The target is monooxygenase dmxR10 from leotiomyceta, or possibly one domain of it: MPGPAETQAATLAKFIEGWKTFTPEAWTETWTDDCTQNFLPFTMGVPPRTKPEVLKLLPSLLGVLHNYKLEIYSVLHDASKGKAAIYATSFADTPFGDFKWTNEYAVFLTFSEDGTQVSKLEEMVDTAFYKEFFPKFQKYMIEKGAPANH

The starting design is a 67-residue minibinder: SLFDLVDPGMTPEERREAREVLMKLAKDLYRRAQEAADNDDDPRGYYKAVALYFRAFDALVVIELLQ

Predicted structure:
């Protein structure tokens, strides 16, 4: 009989594979319906995102991330607490001249009570990277969005 | 949340009006984020900037969804 640790480990493996695939469907495959993506540090004050919100927004982000690759540095799993932690870096090309996406992550997962899904993500944001990325993304989107009136 | 503005029952005119308001919001949030990032007197300025950028990102995505 598979125990809670084995069930959670299978869910964790599916979550990581979904992240490597990084389509909206693959990324959220393991999420409960009420799963939230929460952003750290808490003092940054960014509200969590719901699964429906992530499914709506991710195509816009993926539109500027080409040849996406995820490298996992370490994975920790605490089965008795129903938690896991992942440290990773992702890489992609962007349409912003020579700028490369090189985002670094610490992600903490909470499993559902039965261990078959992820009920919460808490992602430590690389604020130094996002301070560089977001102005470029917004300039690109504003310029692209302005032609939407044509 | 700004995603609550995505309503399939909106008329084309209502969608256009919402996109115009959201574009003004996105540009204002972008400007305020740049100001926060450049404020040497605030030791948490870059956290504030990134939070504003997240909000501006949402506005721009909703504009696309309201096309």

The site combines a largely hydrophobic strand and loop (target F39, P41, M44, V46) with two helical stretches, one bearing E53, K56, L57 and S60, the other running from T127 to G145. The binder lays its second helix across this surface, while its first helix and N-terminal loop touch the edges. Structures and changes in binding alike are computed predictions, with nothing measured in the lab. Each variant is made from, and compared with, the best so far, which we call the working design.

The first design is A56->T + L60->Q, both in the binder's second helix. A56 has no steady contact with the target, while L60 rests on target Q138. The modelled interface deteriorates sharply, and the binder can no longer be placed with confidence. That leaves no new contacts to interpret, and either change could be responsible.

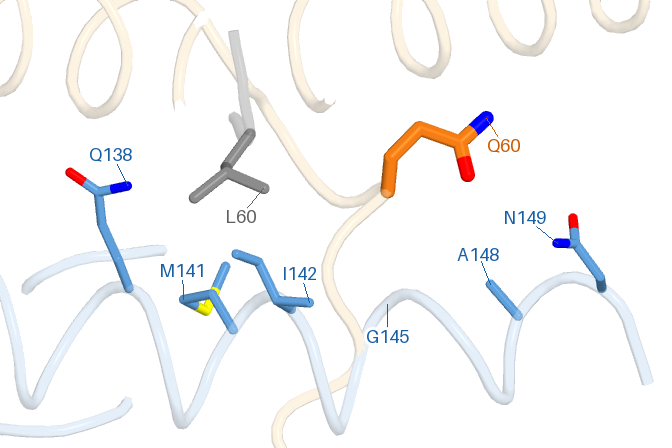
Binder L60->Q overlaid on the earlier pose near target Q138, M141 and I142, with the old side chain gray, the new one orange and target residues blue. Throughout, dashed lines are the polar contacts of just the one model drawn; a bond that most other predictions lack is treated as absent in the text.

In A51->M + L60->A, the same leucine beside target Q138 changes along with a second-helix alanine that touches target M44. Predicted affinity stays about the same. M51 reaches target M44 and V46, while A60 only grazes F137, Q138 and M141. The leucine's bulk seems dispensable, unless the methionine is making up for its loss.

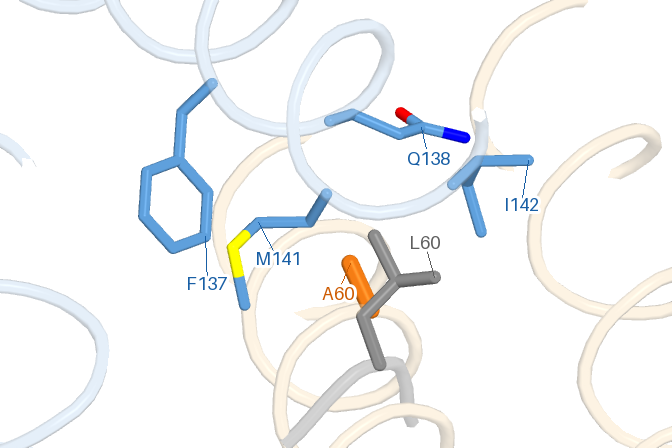
Binder L60->A beside target F137, Q138, M141 and I142.

F3->M + A51->F alters the binder's loop phenylalanine, which lies against target E53, K56 and L57, and again the alanine on target M44. The pair is computed to be neutral. M3 keeps the same partners, and F51 meets target G45 and V46. Both positions appear to accept more than one hydrophobic shape.

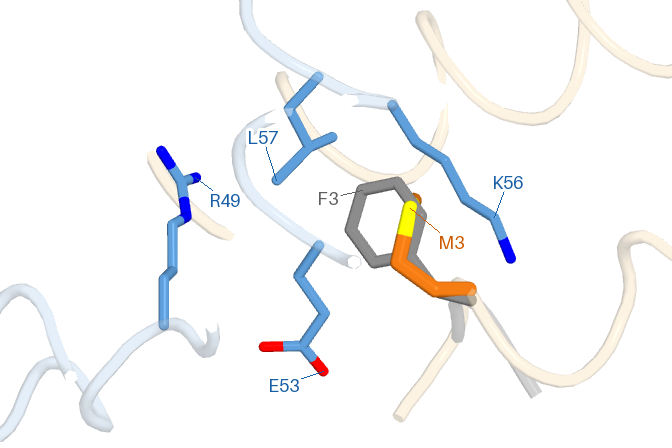
Binder F3->M with target R49, E53, K56 and L57.

A56->Q changes only the second-helix alanine that lacks a steady target partner. It is predicted to impair binding severely, and no reliable bound arrangement emerges. Target contacts do not explain this. Since both designs that enlarge position 56 behave alike, a small residue may be needed there for the binder's own packing.

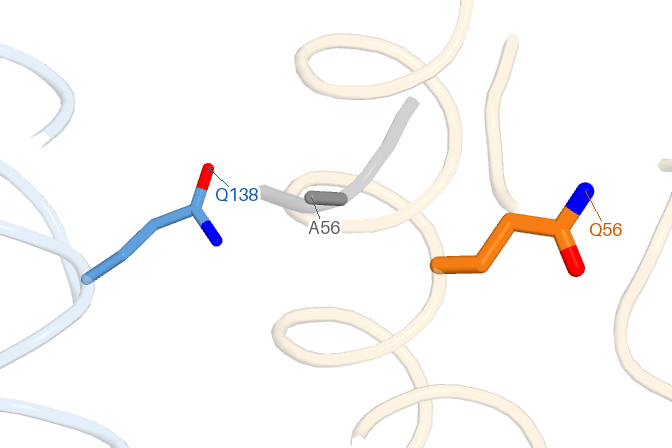
Binder A56->Q overlaid on the earlier pose near target Q138.

Near the end of the second helix, E64->M replaces a glutamate that hydrogen-bonds to target S60 and leans on M141. The modelled interface is essentially no better or worse. Methionine lies against target M141 and G145, so nonpolar packing may roughly repay the lost hydrogen bond.

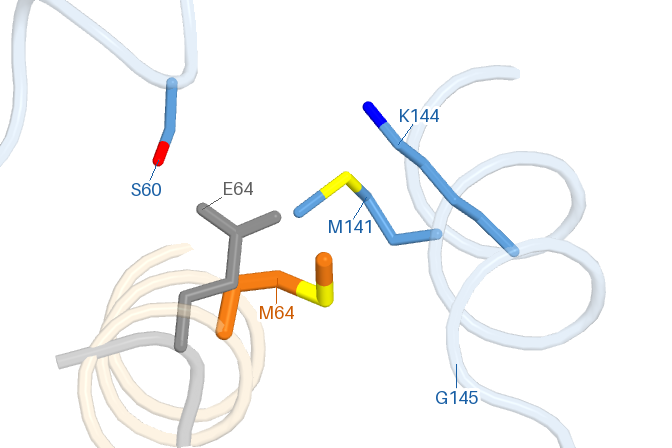
Binder E64->M among target S60, M141, K144 and G145.

Y53->T + F57->L replaces two aromatics in the middle of that helix. Y53 covers target K131, F134 and P135, and F57 sits among target L57, L61, F134 and F137. Predicted affinity decreases. The threonine retains only target F134, and the new leucine only target L57 and F137. Thinner packing is the likely cost, though it cannot be assigned to one change.

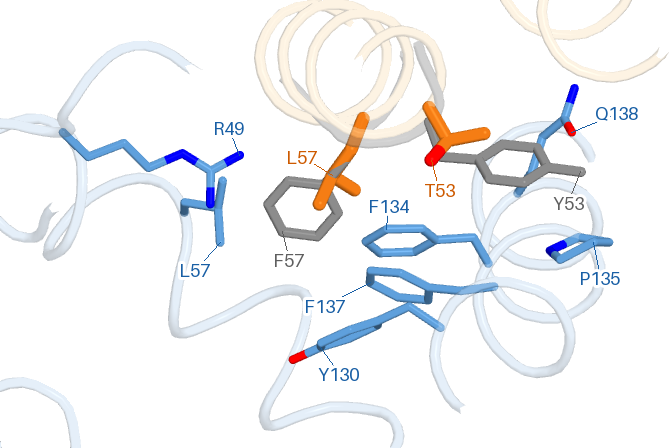
Binder Y53->T + F57->L facing target L57, F134, P135 and F137.

E64->I returns to the glutamate that contacts target S60 and M141. In silico, this design performs on a par with the start, which is still the working design. Isoleucine keeps the contact with target M141, again suggesting that the hydrogen bond to S60 is replaceable.

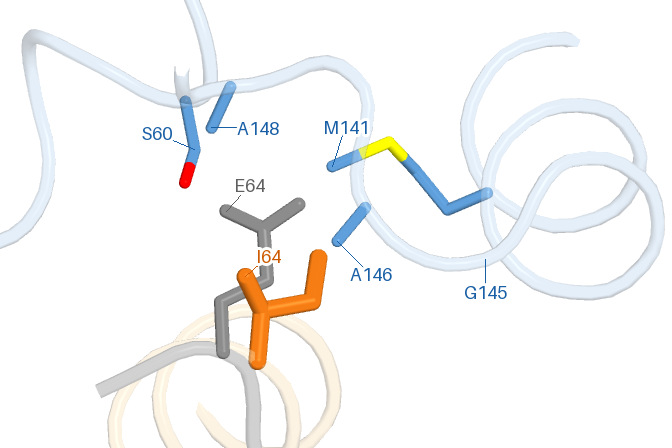
Binder E64->I near target S60, M141 and G145.

F57->N + E64->M changes that glutamate together with the phenylalanine lodged among target L57, L61, F134 and F137. The modelled interface improves, and this becomes the working design. N57 touches target F134, and M64 meets S60 and M141. Elsewhere, binder Y53 gains a backbone hydrogen bond to target Q138, and binder A37 and L60 reach target K131 and M141, respectively. Because E64->M alone is neutral, the gain points to N57, by itself or in concert with M64. A smaller, polar residue may let the helix settle more closely.

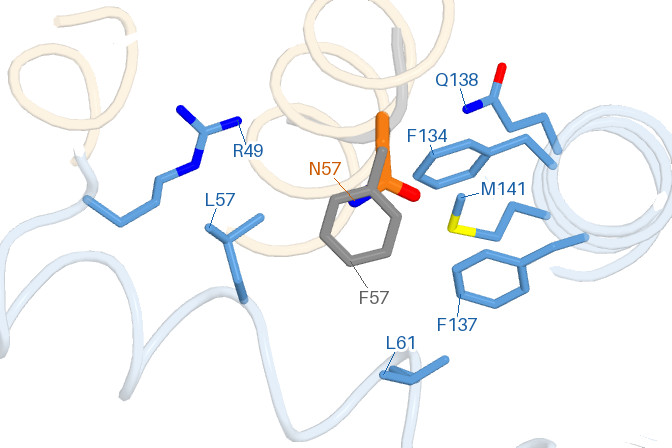
Binder F57->N surrounded by target L57, L61, F134, F137 and Q138.

R19->I + F54->D involves a first-helix arginine touching target P147 and a second-helix phenylalanine nestled against target F39, V46 and F134. The combination is computed to be unfavorable. I19 has no lasting contact, and D54 trades the hydrophobic cluster for a salt bridge to target R49. A charge probably fills that greasy space poorly, although losing the arginine may also contribute.

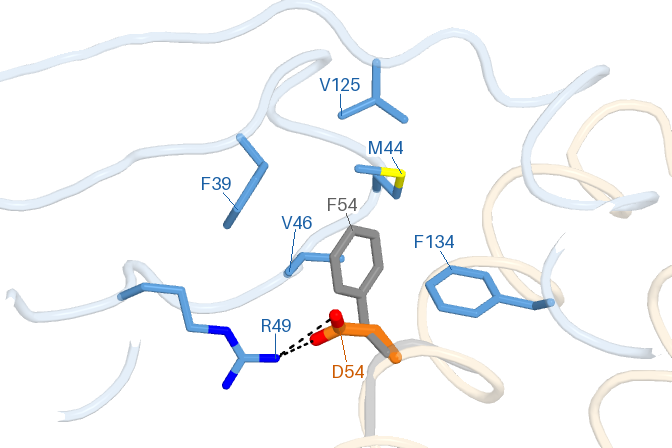
Binder F54->D with target F39, V46, R49 and F134.

Early in the second helix, Y46->D + A51->L replaces a tyrosine lying on target A128 and K131 and the alanine on target M44. Predicted affinity increases, and both changes are carried forward. D46 forms a salt bridge with target K131, L51 meets target V46, and binder K27 picks up target I142. Charge pairing is an attractive explanation, since earlier designs that enlarge position 51 are neutral, but neither change is tested alone.

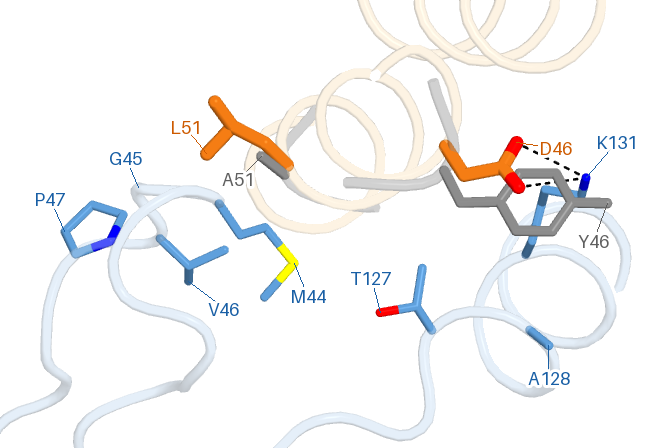
Binder Y46->D + A51->L alongside target M44, V46, A128 and K131.

L51->Y puts a ring in place of the leucine now resting on target V46. Predicted binding hardly moves, so the leucine stays. Tyrosine spreads over target M44, G45 and V46, and covering more of this loop apparently brings little net benefit.

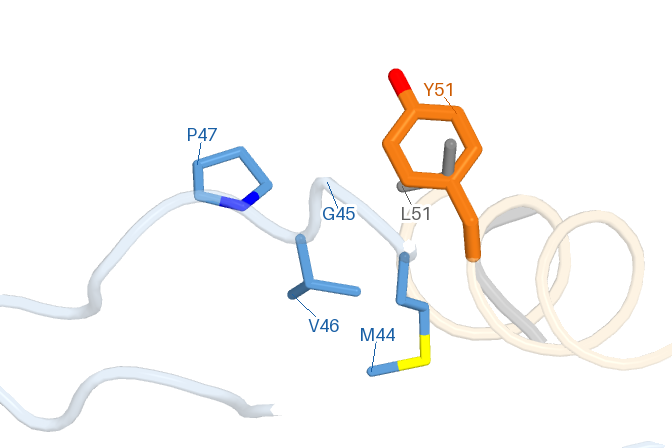
Binder L51->Y beside target M44, G45, V46 and P47.

R16->T changes a first-helix arginine with no persistent target partner. The substitution is computed to be neutral and is not kept. Threonine finds no partner either, as one would expect for a position outside the interface.

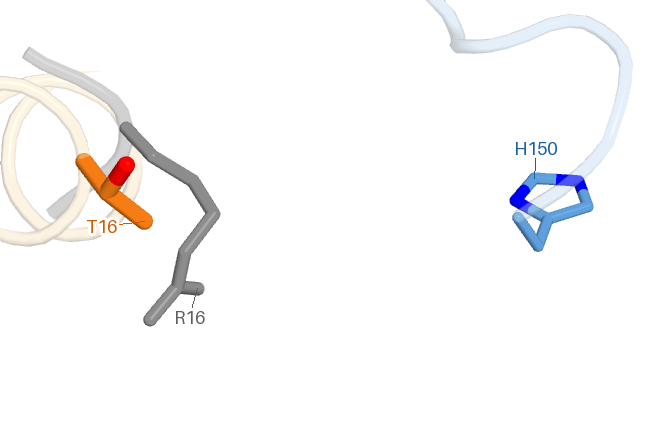
Binder R16->T shown with target H150.

Y53->E replaces the tyrosine that lies over target F134, P135 and Q138 and makes the backbone hydrogen bond to Q138. This design underperforms the working design by a wide margin in silico. The glutamate holds only target F134, and binder K27, Y30 and A37 all lose contacts. Together with the earlier threonine design, this suggests that the ring both covers the target helix and helps seat the binder's first helix.

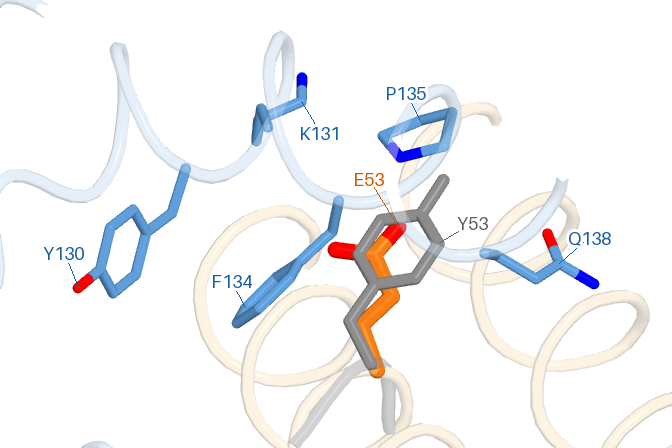
Binder Y53->E against target K131, F134, P135 and Q138.

With Y47->D, the residue replaced is a second-helix tyrosine spanning target P41, M44 and T127. Predicted affinity is about level, and the working design keeps its tyrosine. Aspartate touches only target M44, so the ring's wider coverage seems to matter little at this end of the helix.

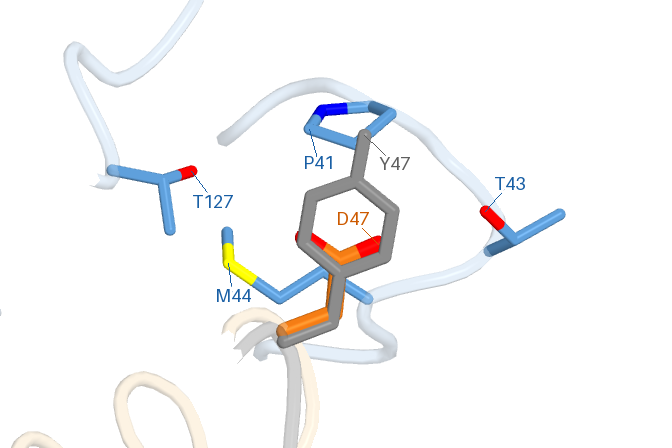
Binder Y47->D near target P41, T43, M44 and T127.

D58->P exchanges the second-helix aspartate that forms a salt bridge with target R49. It is predicted neither to improve nor to impair binding appreciably, and D58 stays. Proline touches target L57, while binder A37, N57 and M64 lose contacts. Proline usually strains a helix, and the contacts do not explain why it is tolerated here.

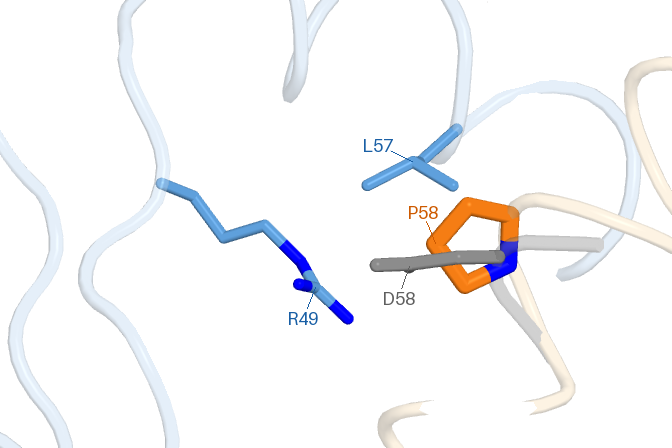
Binder D58->P with target R49 and L57.

F54->I + N57->Y removes one ring and adds another. Binder F54 sits among target F39, V46, V125, Y130 and F134, and N57 touches target F134. The modelled interface deteriorates. I54 retains just target V46 and F134, while Y57 contacts target L57, F134, F137 and M141 and hydrogen-bonds to the backbone of that leucine. An underfilled pocket at 54, renewed bulk at 57, or both could account for the result.

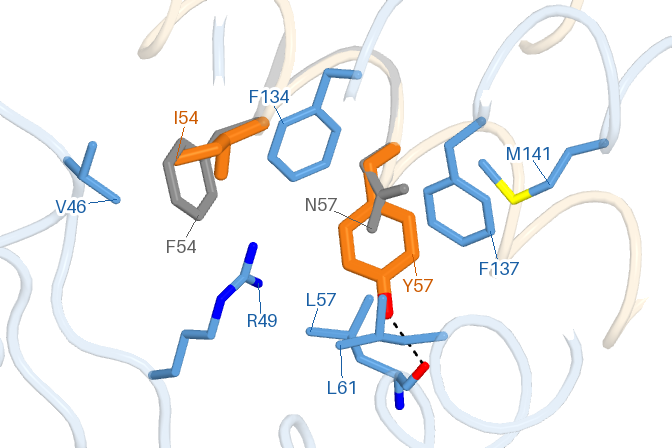
Binder F54->I + N57->Y among target V46, L57, F134, F137 and M141.

On the first helix, Y30->I replaces a tyrosine that rests on target P135 and Q138 and hydrogen-bonds to the P135 backbone. The change is predicted to improve binding and is kept. I30 touches only target Q138, but binder N57 now hydrogen-bonds to that glutamine. The smaller side chain may give Q138 room to turn toward the asparagine.

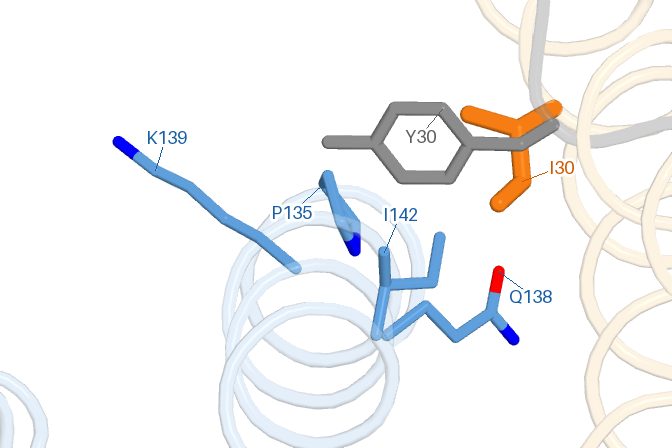
Binder Y30->I beside target P135, Q138, K139 and I142.

The best design overall carries Y30->I + Y46->D + A51->L + F57->N + E64->M. It far outperforms the start in silico, and its interface is predicted with confidence.

Its sequence is: SLFDLVDPGMTPEERREAREVLMKLAKDLIRRAQEAADNDDDPRGDYKAVLLYFRANDALVVIMLLQ

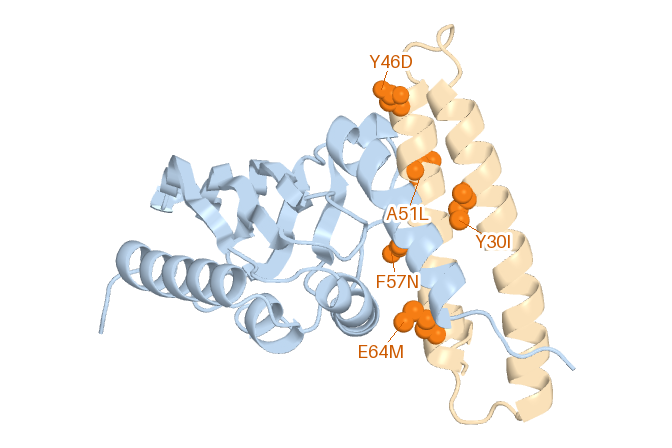
The whole final complex, with the target pale blue, the binder pale orange and side chains that differ from the start as orange spheres.

For this target, the predictions favor a helix anchored by two aromatics: binder Y53 over target F134 and P135, and binder F54 in the pocket lined by target F39, V46, V125, Y130 and F134. The evidence is direct for Y53 but comes from paired changes for F54. Around them, the preferred binder has a small polar asparagine at 57 and a compact hydrophobic isoleucine at 30, both engaging target Q138. An aspartate at 46 opposite target K131 is favored in company with leucine at 51.

Binder positions 3, 51 and 64 accept varied hydrophobic side chains, and 16, 47 and 58 tolerate the replacements tried. The predictions argue against trading either aromatic anchor for a smaller or acidic residue, and against enlarging binder A56. Extra bulk at 57 also deserves caution, since the designs with a ring there touch more of the target at that position yet have lower predicted affinity than their asparagine counterparts.